Biochemist: A tryptophan lies among tyrosine, proline and arginine side chains on our target, a bacterial NlpC/P60 domain-containing protein. Against it we have a 92-residue minibinder.

The target is: MVTEALRLQGQPYRYGGETPEEGFDCSGLVQYVYARHGVRLPRDTQSMAQQLPEVSTGQRQPGDLLFFNTEGKPFSHVGLYIGEDSFVHAPRNGRQVMRSSLAQPYWLTRLVGVRRPR

The starting binder is: RSRLERLKARLDELYALQKAGAVKNLSAELQARFRRMVDVIGDQLYIGGEDEAHRARFAALGFTAEEIDSPDFERRIERMFEEMLRIVAAAQ

Predicted starting complex, target first:
Amino acid sequence: MVTEALRLQGQPYRYGGETPEEGFDCSGLVQYVYARHGVRLPRDTQSMAQQLPEVSTGQRQPGDLLFFNTEGKPFSHVGLYIGEDSFVHAPRNGRQVMRSSLAQPYWLTRLVGVRRPR
Amino acid sequence: RSRLERLKARLDELYALQKAGAVKNLSAELQARFRRMVDVIGDQLYIGGEDEAHRARFAALGFTAEEIDSPDFERRIERMFEEMLRIVAAAQ
């Protein structure tokens, strides 16, 4: 999962996107990566947060899903944790799949949950 | 430095002041203004969006549509940061 997510860096952001051909939104990216490993996820971030097994933020491991409150909205953004406080996600800024860090206060202060789909 | 990196550095300065407790010396109104500025600029920089979200964010900070669309808008944003930094420093 981590290797596949890293390969997708640079793919364009696309609202509602679920595939490399069309581009990805945040939940579409993690859904695609898990689907390639035989795991089906809910399509949107709120459904993922409600349905997937919880993990404490201190027990996060590569492959886990990180959930953030962005723009004042609860559980509004999701990324795939790749270890070393880093994650891969599809934000609107830059319009590409990219790597970001929990060492950045913006992301750290907005992290509200971790989920492990299997 | 690019504009994006310059704005990120300015935002990091504000985060450092908040972590140090320097914002507690401000009036409640100024504390709310500080928080709004940090939150709105952070969302612009780290989530993005160039449509109505962009305009709505800067309107929430008190900029008019004319100012947002002006060629000197980046300078206006920089002055906003400089003013807030001065306000916090004066309250110490």

How do they meet?

Structural biologist: Every structure and outcome here is a computed prediction, with no assay behind it. The binder's second helix sets Y46 and I47 against that tryptophan, target W107, and its neighbor Y106. Binder D39 and D43 form salt bridges with target R110, Y15 rests on target P105, and R57 pairs with target E71. This design is our first baseline.

Biochemist: What does D12N/I47M/R76K/L85A do?

Structural biologist: It comes out ahead in the prediction and becomes the baseline. At the end of helix 2, M47 keeps isoleucine's packing on target T70, H77 and W107 and reaches P91, while giving up Y106 and a backbone hydrogen bond with R92. An unbranched, flexible side chain may suit this patch. N12 only grazes target Q104 and P105, and positions 76 and 85 make no lasting contact, but no single mutation can be credited.

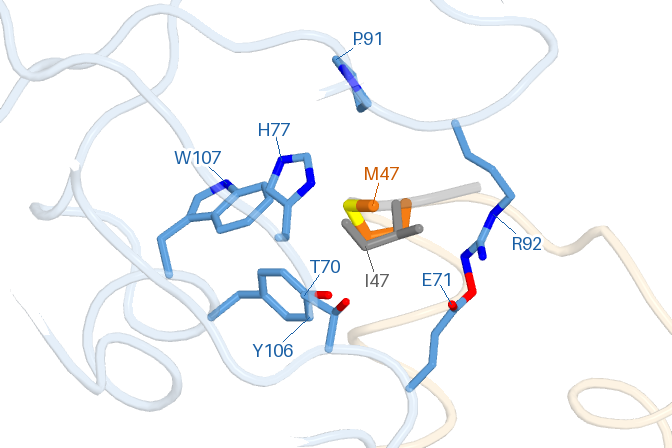
I47M is shown near target T70, H77, P91 and W107, with the old side chain gray, the new one orange and target residues blue. Only one of the repeated predictions is pictured each time, with dashes for its possible hydrogen bonds; some don't hold up in repeat predictions, and the text doesn't count them.

Biochemist: And M47R/R57Q?

Structural biologist: That falls far behind in the prediction. R47 gains a salt bridge with target E71, but loses packing on H77 and brings its positive charge close to R92. Q57 lets go of E71, as does binder D43. New bonds from binder D43 and H54 to target R92 evidently don't compensate.

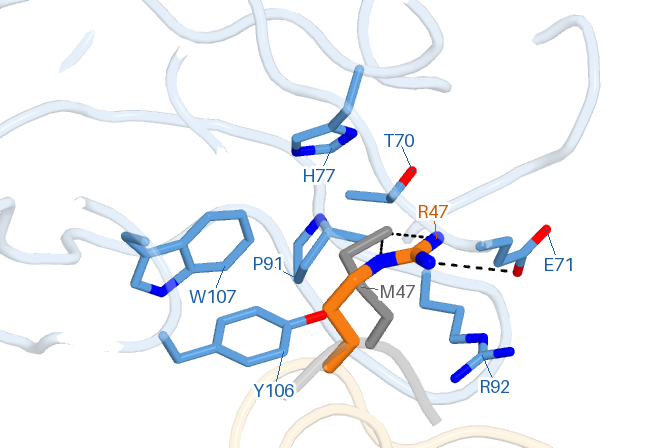
M47R is shown with target T70, E71, H77, P91, R92 and W107.

Biochemist: What about D39E/Y46R?

Structural biologist: The variant comes out far behind, with no reliable binding pose predicted. In the baseline, Y46 packs on target Q104, Y106 and W107 and hydrogen-bonds to Q104, while D39 holds R110. Arginine lacks the ring, and glutamate extends the acid's reach, so either could spoil the fit.

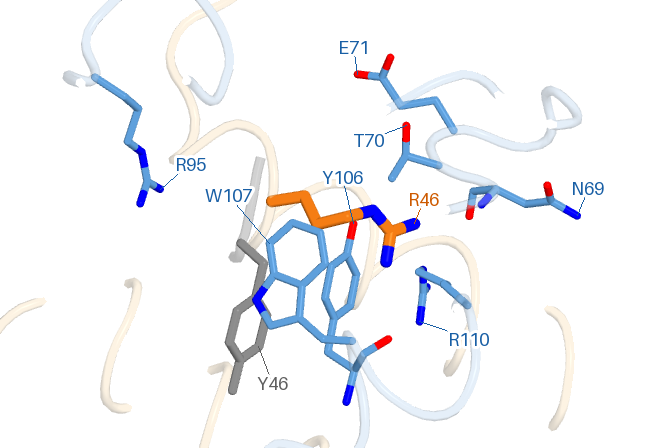
Y46R, laid onto the earlier design's pose, is shown with target R95, Y106 and W107.

Biochemist: How does D39W/G42A/D43E/Y46Q fare?

Structural biologist: Far behind as well, and its placement is uncertain. Binder D43 normally links the target's E71 backbone, Y106 and R110, an arrangement that a longer acid may not preserve. The variant also removes the charge at 39 and the ring at 46, and adds a methyl beside target Y106.

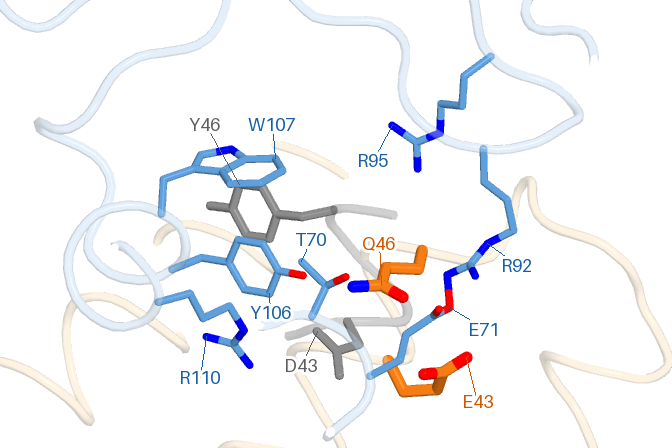
Y46Q and D43E, laid onto the earlier design's pose, are shown with target E71, Y106, W107 and R110.

Biochemist: What happens with E50M/M80R?

Structural biologist: The prediction puts it ahead, so both mutations join the baseline. E50, in the loop after helix 2, had a salt bridge with target R92 but also sat near the like-charged E71. M50 has no persistent target contact, nor does position 80 on helix 5. Relieving the repulsion may outweigh losing the bridge, though M80R could contribute too.

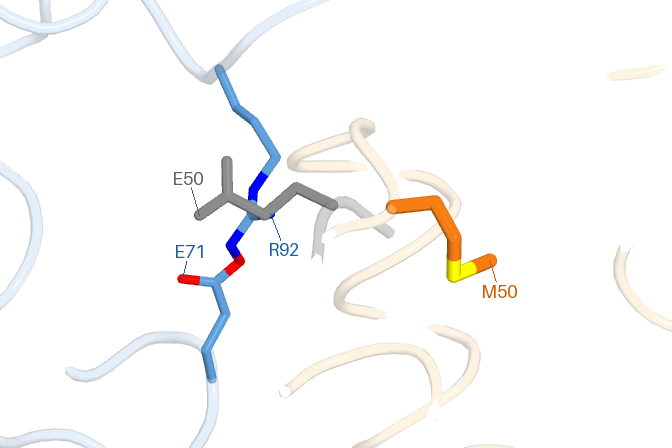
E50M is shown with target E71 and R92.

Biochemist: And L4Q/Y46A?

Structural biologist: It lands far behind, without a dependable predicted pose. Binder L4 only skimmed target R95, whereas alanine at 46 removes the whole ring that lay against Q104, Y106 and W107. That makes Y46A the likelier cause.

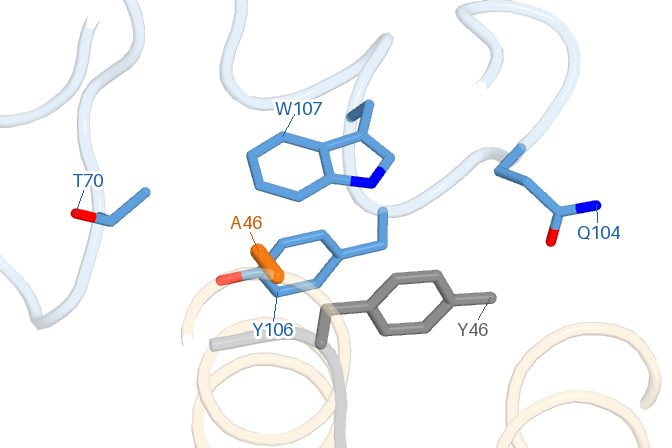
Y46A, laid onto the earlier design's pose, is shown with target Q104, Y106 and W107.

Biochemist: Where does Y15L/Q44K end up?

Structural biologist: Behind the baseline in the prediction. On helix 1, L15 still packs on target P105 and Y106, but has no hydroxyl to keep tyrosine's hydrogen bond to R110. K44 loses a backbone hydrogen bond to target R95. Binder H54 picks up a bond to target E71, but N12 loses its bond to Q104 and D51 its salt bridge with R92. Packing alone seems not to replace these polar links.

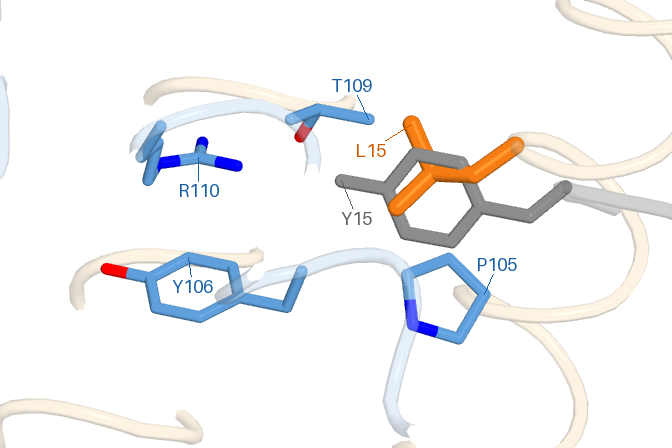
Y15L is shown with target P105, Y106, T109 and R110.

Biochemist: What of D43Y/R57L?

Structural biologist: This pair comes out far behind, and the prediction cannot place it with confidence. Tyrosine puts a bulky, neutral ring where a small acid joined target E71, Y106 and R110. On helix 3, leucine replaces an arginine that lay against E71. Both changes plausibly undo a match of charges.

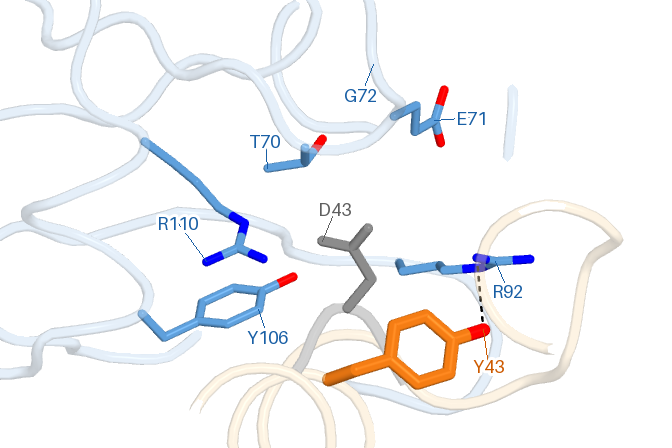
D43Y is shown with target E71, Y106 and R110.

Biochemist: And A9E/H54M?

Structural biologist: It comes out about level, so the baseline stays. Position 9 has no stable target contact with either side chain, and M54 on helix 3 merely brushes target E71. These peripheral positions appear to tolerate the changes.

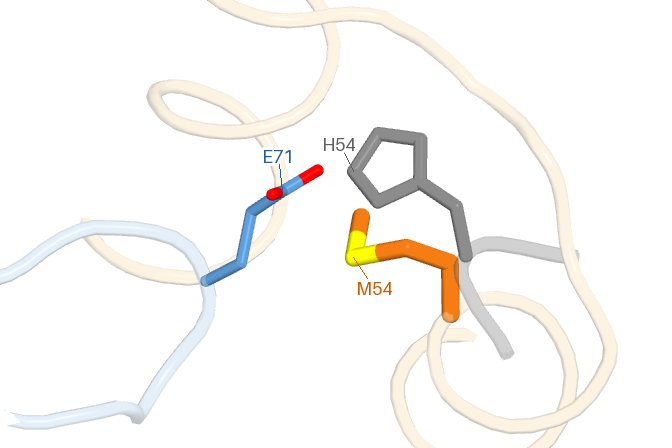
H54M is shown with target E71.

Biochemist: How about D39E/G42K/G49V/R57E?

Structural biologist: The prediction leaves it far behind, with no trustworthy pose. Binder G49 made a backbone hydrogen bond with target N93, and branched valine may restrict that loop. Lysine could crowd target Y106, E57 puts an acid by E71, and E39 alters the reach to R110. Their effects can't be separated.

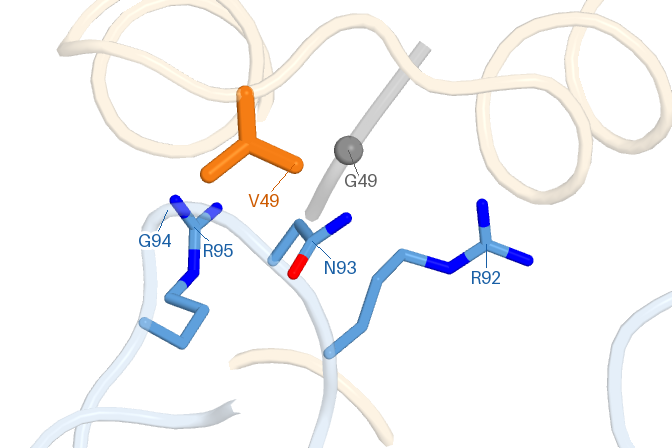
G49V, laid onto the earlier design's pose, is shown with target R92, N93, G94 and R95.

Biochemist: What does Y15H/L45N/Y46F/G48F give?

Structural biologist: A variant far behind the baseline, with no convincing predicted complex. F46 keeps a ring but loses the hydroxyl available to target Q104, and H15 shortens the reach toward R110. Binder L45 and G48 bonded through their backbones to target R95 and R92, and a large ring replacing glycine could distort that turn.

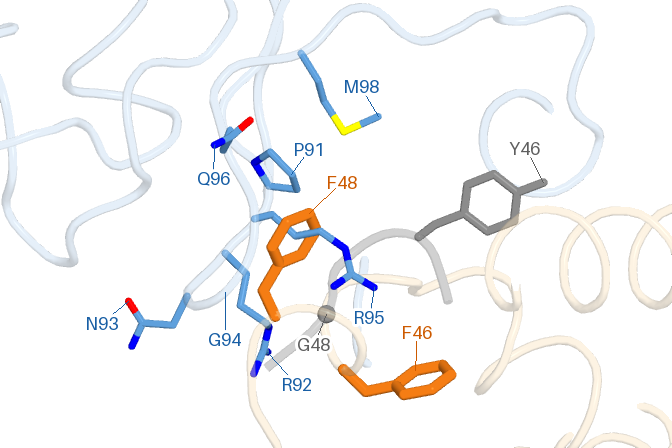
G48F and Y46F, laid onto the earlier design's pose, are shown with target P91, R92, N93 and R95.

Biochemist: And L4I/N12Y/Y15H/R57K?

Structural biologist: It trails far behind in the prediction. Y12 and H15 both pack on target P105, but the hydrogen bonds from those positions to Q104 and R110 disappear, along with position 15's packing on Y106. Binder D39 loses its backbone bond to R110, K57 hardly reaches target E71, and I4 leaves R95. Although M47 gains contact with Y106, helix 1 seems to need its polar attachments.

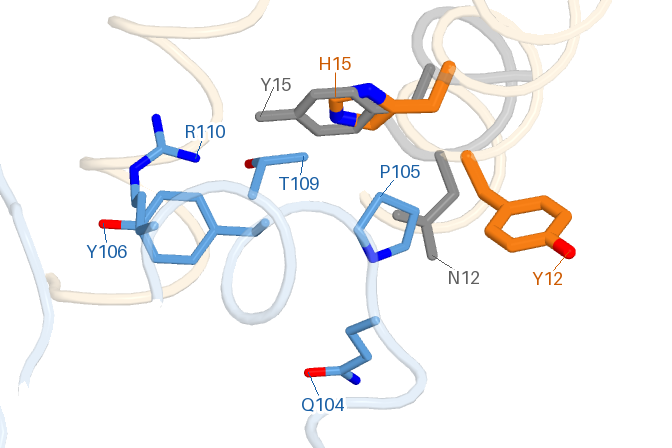
Y15H and N12Y are shown with target Q104, P105, Y106 and R110.

Biochemist: What about L4Q/G42V/M47Y/G49Y?

Structural biologist: That comes out far behind, with its predicted position in doubt. A rigid ring replaces the methionine fitted against target T70, H77, P91 and W107, and the glycines beside target Y106 and N93 acquire bulky side chains. Crowding is a reasonable guess, while L4Q changes only a marginal contact.

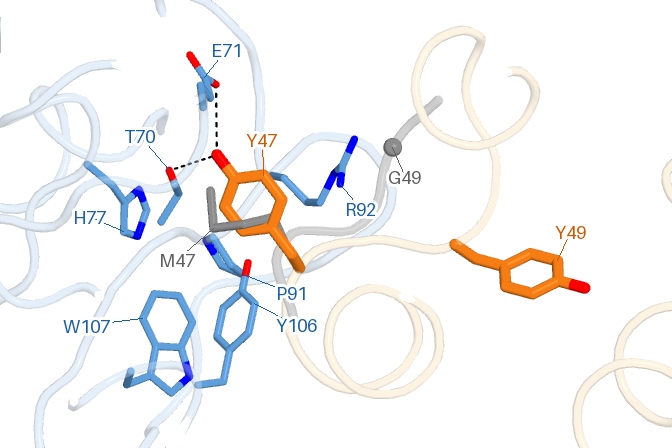
M47Y and G49Y are shown with target T70, H77, P91, R92 and W107.

Biochemist: How does L7A/V38L do?

Structural biologist: It comes out ahead in the prediction and is carried forward. V38 on helix 2 only grazed target R110, whereas L38 hydrogen-bonds to it through its backbone. M47 also regains the backbone bond with target R92. Position 7 makes no sustained target contact. Leucine favors helices more than valine does, so the gain may be indirect, but neither mutation is isolated.

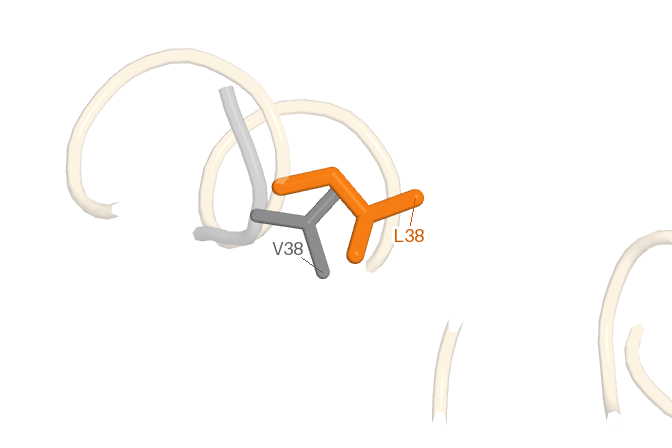
V38L is shown with no target residue close enough to be drawn.

Biochemist: And Y15F/G42Q/Y46R/R57E?

Structural biologist: The prediction places it far behind and yields no credible pose. F15 lacks the hydroxyl for target R110, and R46 gives up the ring on Y106 and W107. Q42 adds bulk near Y106, while E57 would face the negative charge of target E71.

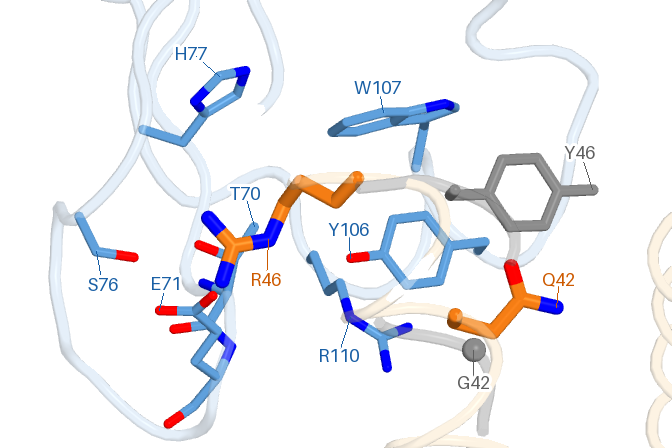
Y46R and G42Q, laid onto the earlier design's pose, are shown with target Y106, W107 and R110.

Biochemist: What follows from N12D/L38F/G48N/D51R?

Structural biologist: It ends up far behind, again without a secure predicted pose. D51R turns a salt bridge with target R92 into a likely repulsion, and G48N may strain the loop that binds the same arginine. D12 changes the partner of target Q104, and F38 adds a ring near R110.

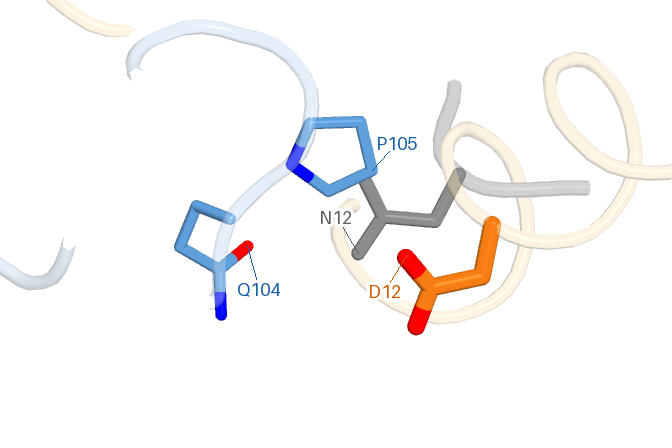
N12D, laid onto the earlier design's pose, is shown with target Q104 and P105.

Biochemist: And D43I/M47D/Y15K/R57E?

Structural biologist: Far behind in the prediction, with no settled placement on the target. Isoleucine cannot make D43's side-chain bonds, and D47 brings a charge to the largely nonpolar patch by target P91 and W107. K15 puts a positive charge near target R110 and E57 a negative one near E71, so several mismatches are plausible.

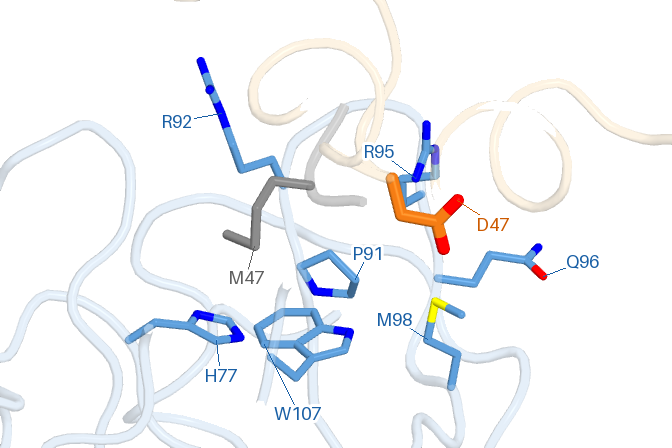
M47D, laid onto the earlier design's pose, is shown with target H77, P91, R92 and W107.

Biochemist: What about N12D/L38Y?

Structural biologist: The pair comes out far behind in the prediction. D12 still packs on target P105 but loses the hydrogen bond to Q104, perhaps because aspartate lacks asparagine's donor. Y38 only skims the target's helix from P105 to R110. Binder positions 15, 38 and 39 all lose hydrogen bonds to R110, and Y15 leaves Y106, suggesting that the added ring disturbs this corner.

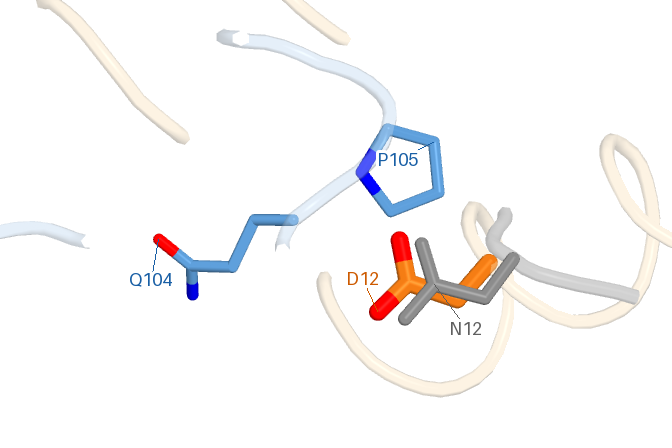
N12D is shown with target Q104 and P105.

Biochemist: Which design is best overall?

Structural biologist: The one carrying L7A/D12N/V38L/I47M/E50M/R76K/M80R/L85A. It comes out far ahead of the start in the prediction, with a confidently modelled interface.

Its sequence is: RSRLERAKARLNELYALQKAGAVKNLSAELQARFRRMLDVIGDQLYMGGMDEAHRARFAALGFTAEEIDSPDFERKIERRFEEMARIVAAAQ

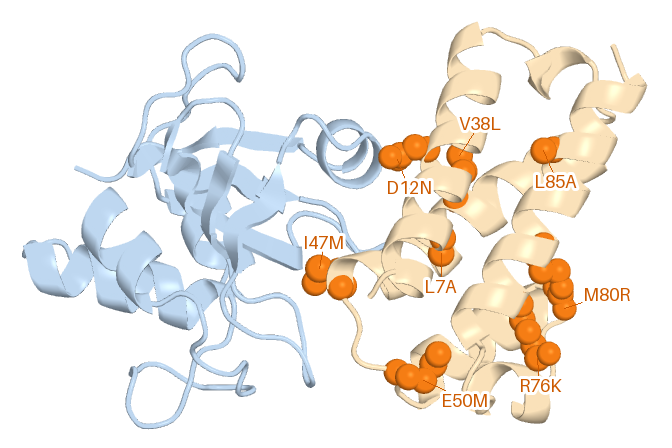
The final complex is shown with the target pale blue, the binder pale orange and side chains that differ from the start as orange spheres.

Biochemist: So what does this target want from a binder?

Structural biologist: The predictions favor tyrosine at binder position 46, against target Q104, Y106 and W107, and a flexible, nonpolar methionine at 47, against T70, H77, P91 and W107. They favor short acids at 39 and 43 for target R110, supported by the hydroxyl of Y15 and the backbone of L38. Around that core, binder N12 bonds to target Q104, D51 pairs with R92, and R57 lies on E71. The binder's backbone from 44 to 49 holds target R92 and R95, with glycines favored at 48 and 49, as at 42.

The changes to avoid are charge at 47, loss of either tyrosine, bulk at those glycines, a ring at 38, and like charges facing target E71, R92 or R110. Since the mutations came in groups, these preferences remain inferences from combinations.